Client: How does an antibody grip a site where nonpolar side chains lie among glutamates and glutamines, spread over helices and nearby loops? My target is a YaiI/YqxD family protein from Amphibacillus.

Target sequence: MLIYVDGDACPVVNEVIETAAQFSLKVVIVKSYAHYSITAYPEHVKEVYLDRSREAVDYRILSLMDKGDIVVTQDYGLAALVLQKSGHAISPRGFQYNQDNIERLLASRHQSAQIRRQGGRTKGPKPFSNTDKTQLIMQFTKLIQSL

Starting Fv: VH: QVQLQQSGADLVRPGASVKLSCTASGFTFTKSYIHWVKQRPEQGLEWIGRIDPRSGVTKYAPKFQDKATLTADTSSNTAYLQLSSLTSEDTAVYYCGRHPWFYSWGQGTTLTVSS VL: DIVMTQSQKLMSTSVGDRVSITCKASQIVYIRLAWYQQKPGQSPKPLIYLATVRQTGVPDRFTGSGSGTDFTLTINNVQSDDLADYFCLQYQMRRSTFGAGTKLELK

Consultant: It has to cover the nonpolar patches while giving buried polar groups a partner. All structures and binding outcomes here come from computation, not measurement. HC and LC mark the binder's heavy and light chain residues, numbered sequentially along each chain; unprefixed residues are the target's.

Client: What does LC Y30H+R32S do in the first round?

Consultant: Both sit in CDR-L1. LC Y30 lies against N130, K133 and I137, while LC R32 touches I137 and hydrogen-bonds to T19 and the E15 backbone. The pair is strongly disfavored by the calculation. No reliable pose emerges, and the two effects cannot be separated here.

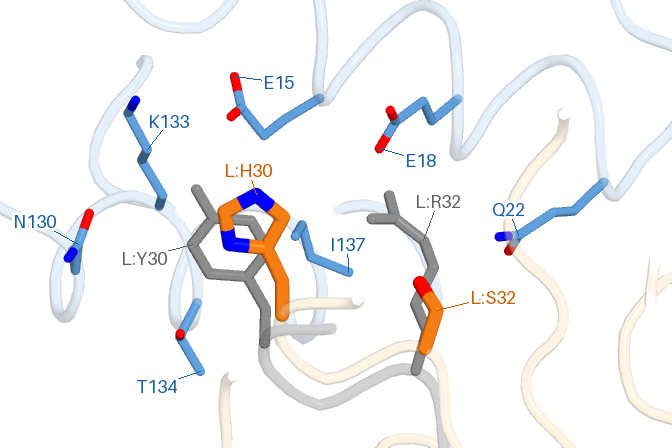
LC Y30H+R32S near E15, N130, K133 and I137, with old side chains gray, new ones orange and target residues blue. These views use one predicted model apiece and draw its polar contacts as dashes; the text counts only contacts that most of the models share.

Client: And HC D52T+LC R94F?

Consultant: HC D52, in CDR-H2, has no stable contact. LC R94, in CDR-L3, rests on A21 and P42 and forms a salt bridge with E43. This design is predicted to bind better and becomes the current lead. HC T52 only grazes E43 and LC F94 has no settled partner, but HC S55 gains a hydrogen bond to E43, and HC K31 a backbone hydrogen bond with S24. Removing a negative charge near E43 may help, though either edit could be responsible.

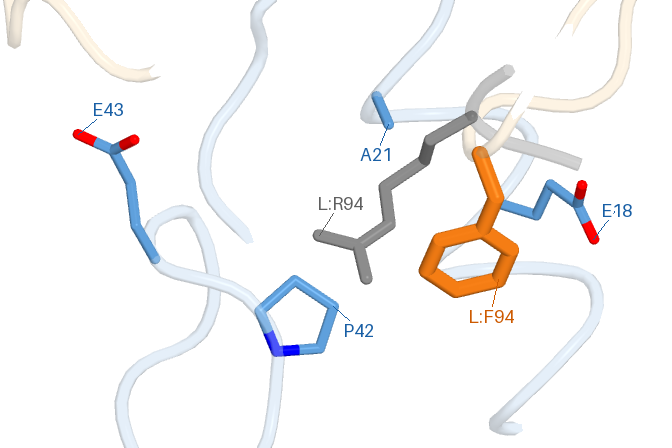
LC R94F beside E18, A21, P42 and E43.

Client: What about LC Y30H alone?

Consultant: Replacing the tyrosine that covers N130, K133 and I137 is predicted to impair binding severely. There is no trustworthy pose to inspect, but the smaller, more polar histidine may cover this helix poorly.

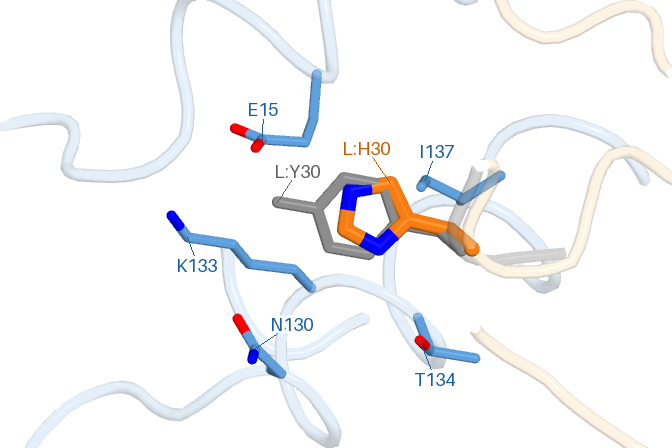
LC Y30H beside N130, K133, T134 and I137.

Client: How does LC I28S+L50I fare?

Consultant: LC I28, in CDR-L1, touches N130, and LC L50, in CDR-L2, meets M138 and T141. The modelled interface deteriorates sharply, leaving no dependable pose. Lost nonpolar surface or isoleucine's branching near the backbone could be the cause.

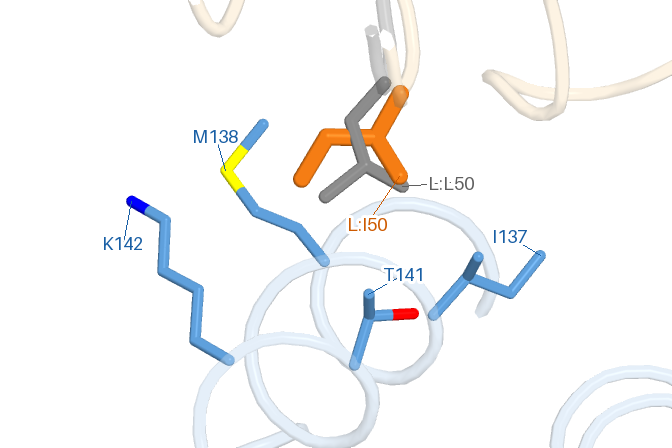
LC L50I beside I137, M138, T141 and K142.

Client: What happens with HC Y33V+LC Q92K?

Consultant: HC Y33, in CDR-H1, leans on A21, and LC Q92, in CDR-L3, on E18. The pair is predicted to improve binding and is carried forward. HC V33 meets S24, while LC K92 keeps the E18 contact and adds a backbone hydrogen bond with Q22. HC T52 now hydrogen-bonds to S24 and HC R50 to the A21 backbone, although some bonds disappear, including those of HC K31 and HC S55. Valine may let the heavy chain settle differently, and lysine may suit the acidic E18.

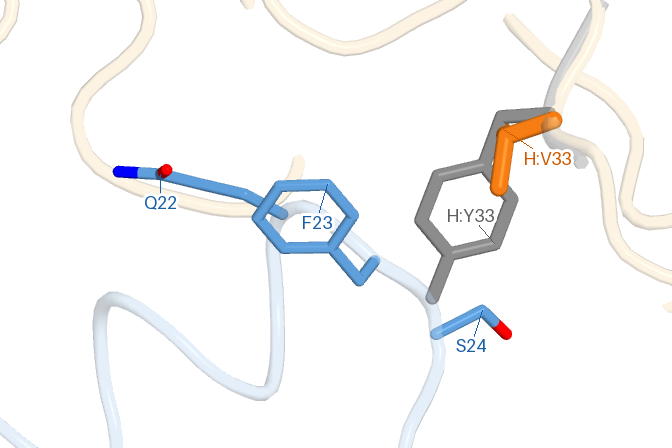
HC Y33V near Q22, F23 and S24, with the old binder laid onto the new pose.

Client: And the round with HC K59N+LC M93R?

Consultant: HC K59, in CDR-H2, forms a salt bridge with E43, and LC M93, in CDR-L3, lies over E18 and A21. The variant is predicted to bind worse. Neither replacement holds a contact, and LC F94 loses P42 and H44, which it reaches in the current lead. Both the lost charge pair and the lost packing plausibly matter.

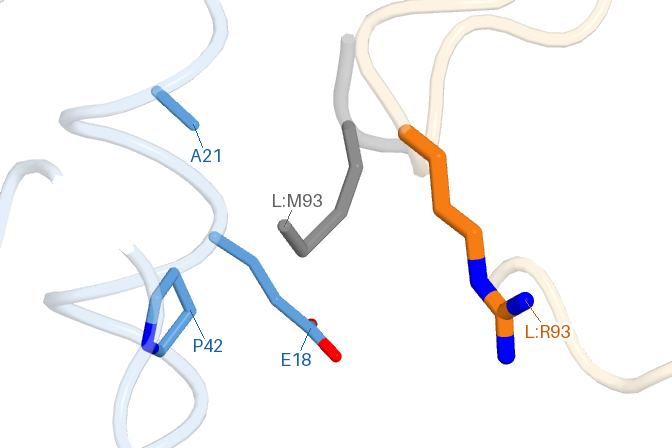
LC M93R beside E18, A21 and P42.

Client: What comes of LC Y91L+M93L?

Consultant: LC Y91, also in CDR-L3, presses against Q22 and makes a backbone hydrogen bond with it; LC M93 covers E18 and A21. The edits are predicted to be harmless but bring no gain, so the current lead stays. LC L91 keeps the hydrogen bond and LC L93 keeps methionine's partners, suggesting that leucine supplies enough nonpolar bulk.

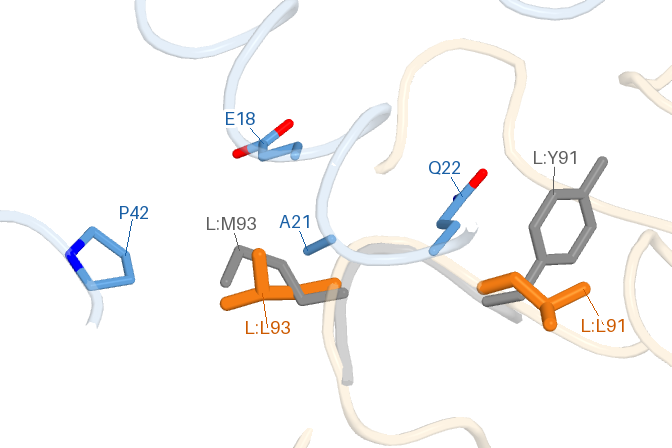
LC Y91L+M93L near E18, A21, Q22 and P42.

Client: What if LC F94R restores the original arginine?

Consultant: LC F94 now sits against A21, P42 and H44. The reversal is disfavored by the calculation. Arginine regains the E43 salt bridge and touches H44, but leaves A21 and P42. Covering that nonpolar patch seems worth more, perhaps because HC K59 already pairs with E43.

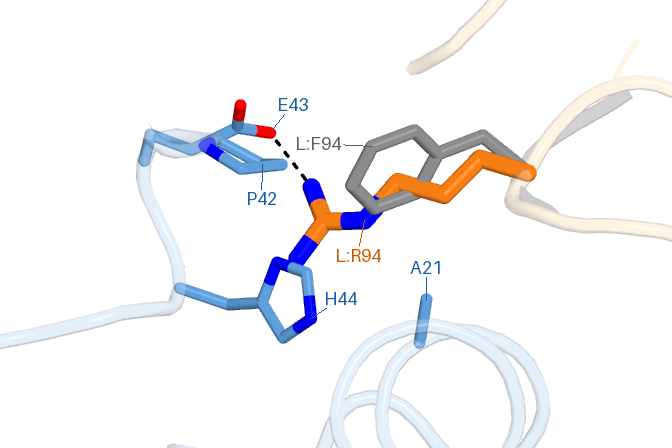
LC F94R beside A21, P42, E43 and H44.

Client: How about LC Y91V+K92T?

Consultant: Both old residues make backbone hydrogen bonds with Q22, and they pack against Q22 and E18 respectively. Together the edits are predicted to be harmful. LC V91 retains only its hydrogen bond, and LC T92 merely brushes E18 and Q22. Short, branched side chains may lack the reach or alter the loop's shape.

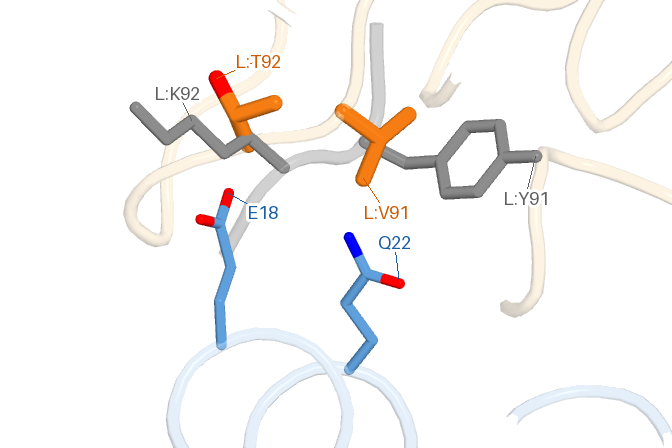
LC Y91V+K92T beside E18 and Q22.

Client: What does LC S96W do?

Consultant: This CDR-L3 serine has no persistent contact with the target. The edit is favored by the calculation and joins the current lead. Tryptophan makes no lasting contact either, so the effect is presumably indirect, perhaps through packing between the antibody chains. HC H99 gains a hydrogen bond to Q22, HC K31 gains one to the L147 backbone, and HC W101 reaches K142, while LC I31 and LC L50 let go of M138.

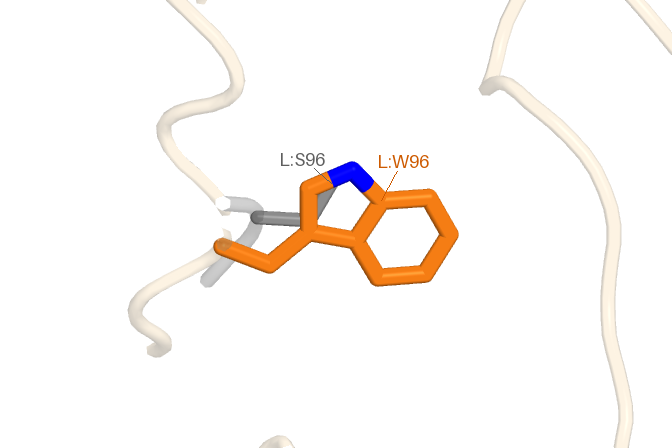
LC S96W, with no target residue close enough to be drawn.

Client: And HC V57I+LC M93G?

Consultant: HC V57, in CDR-H2, has no steady partner at this stage, whereas LC M93 spans E18, A21 and P42. This design is predicted to bind far worse. HC I57 remains unengaged, LC G93 only skims Q22, and LC K92 loses its backbone bond with Q22. Glycine probably removes packing and loosens the loop, though the heavy chain edit may contribute.

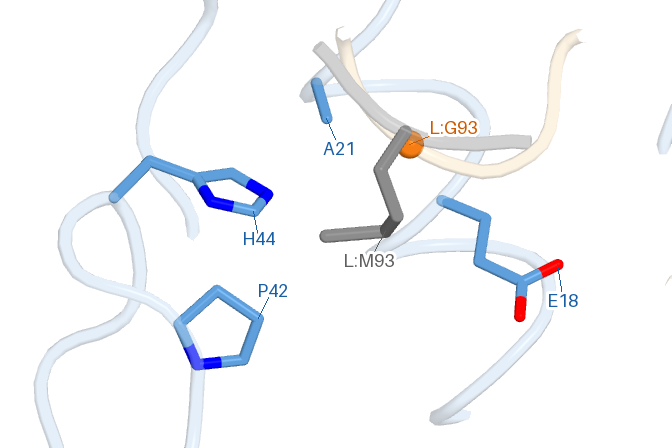
LC M93G beside E18, A21, P42 and H44.

Client: What is the prediction for HC V33F?

Consultant: HC V33 rests against F23 in the current lead. The calculation strongly disfavors the edit and yields no convincing pose. A ring may no longer fit this arrangement, even though earlier designs accommodate tyrosine here.

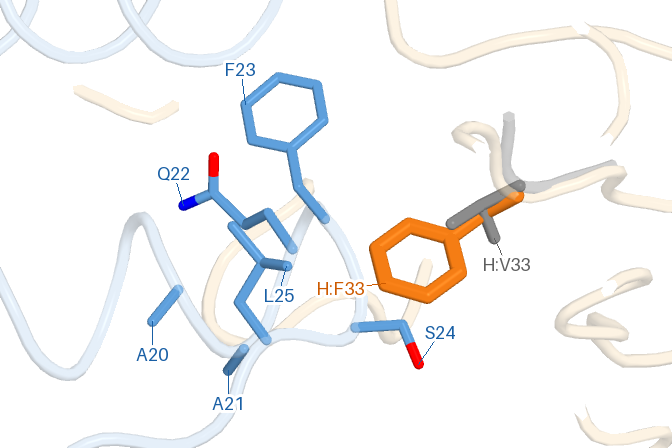
HC V33F near A21, Q22, F23 and S24, with the variant laid onto the earlier design's pose.

Client: And for LC R32Y?

Consultant: LC R32 hydrogen-bonds to T19 and the E15 backbone, forms a salt bridge with E18, and touches Q22 and I137. Predicted binding is about the same, so arginine stays. Tyrosine hydrogen-bonds to E18 and lies against E18, Q22 and I137. Reach and a hydrogen-bond donor may matter more here than charge.

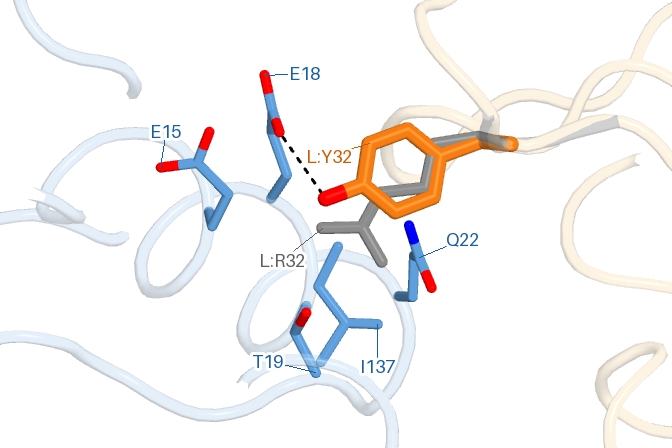
LC R32Y among E15, E18, T19, Q22 and I137.

Client: What about combining LC R32Y+M93G?

Consultant: The arginine links E15, E18, T19 and Q22 with I137, and the methionine covers E18, A21 and P42. The modelled interface deteriorates. LC Y32 preserves the hydrogen bonds to E15 and T19, but LC G93 makes only glancing contacts, and LC K92 again loses its bond with Q22. Since tyrosine alone is neutral, glycine is the likely cause.

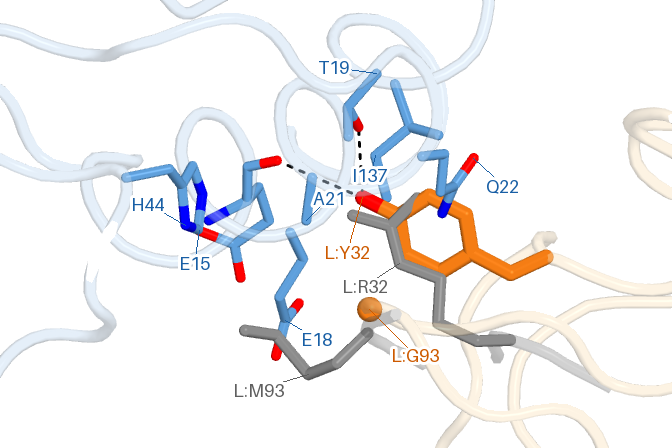
LC R32Y+M93G near E15, E18, T19, A21, Q22 and I137.

Client: How does HC F102T+LC M93G compare with the current lead?

Consultant: HC F102, in CDR-H3, touches Q145, and LC M93 lies across E18, A21 and P42. The pair is predicted to impair binding. HC T102 holds no contact, LC G93 scarcely reaches E18 and Q22, and the hydrogen bonds from HC K31 and HC H99 vanish. Lost bulk at either position could explain it.

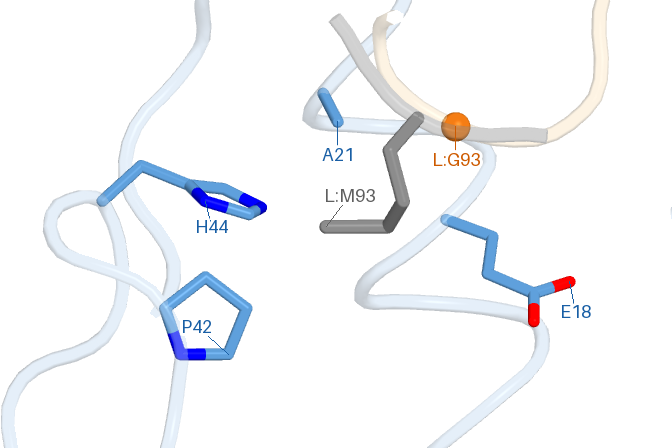
LC M93G near E18, A21, P42 and H44.

Client: Which design is best overall?

Consultant: The one carrying HC Y33V+D52T and LC Q92K+R94F+S96W. It is predicted to bind far better than the start, with a confidently modelled interface.

Final Fv: VH: QVQLQQSGADLVRPGASVKLSCTASGFTFTKSVIHWVKQRPEQGLEWIGRITPRSGVTKYAPKFQDKATLTADTSSNTAYLQLSSLTSEDTAVYYCGRHPWFYSWGQGTTLTVSS VL: DIVMTQSQKLMSTSVGDRVSITCKASQIVYIRLAWYQQKPGQSPKPLIYLATVRQTGVPDRFTGSGSGTDFTLTINNVQSDDLADYFCLQYKMFRWTFGAGTKLELK

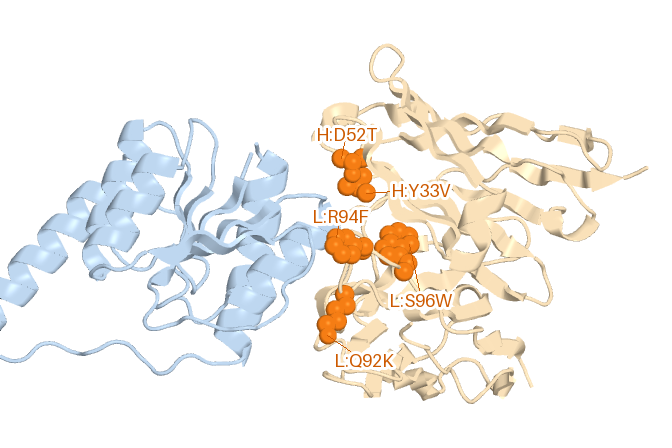
The whole final complex, with the target pale blue, the binder pale orange and side chains that differ from the start as orange spheres.

Client: So what does this target want from a binder?

Consultant: The predictions favor nonpolar cover interleaved with hydrogen bonds. Q22 is central, held by HC H99 and by backbone bonds with LC Y91 and LC K92. Beside it, they favor methionine or leucine at LC 93 over E18 and A21, and phenylalanine at LC 94 against P42 and H44. LC 32 suits a long donor, arginine or tyrosine. LC I31, LC L50, LC V53 and HC W101 cover the helix around I137 and M138.

The favored heavy chain has a compact valine at HC 33 by F23, threonine at HC 52 bonding to S24, and lysine at HC 59 pairing with E43. Residues without a steady final contact count too: keep tryptophan at LC 96 and tyrosine at LC 30. The calculations argue against histidine at LC 30, phenylalanine at HC 33 and arginine at LC 94, and, from combined edits only, against glycine or arginine at LC 93 and shortening LC 91 and LC 92 together.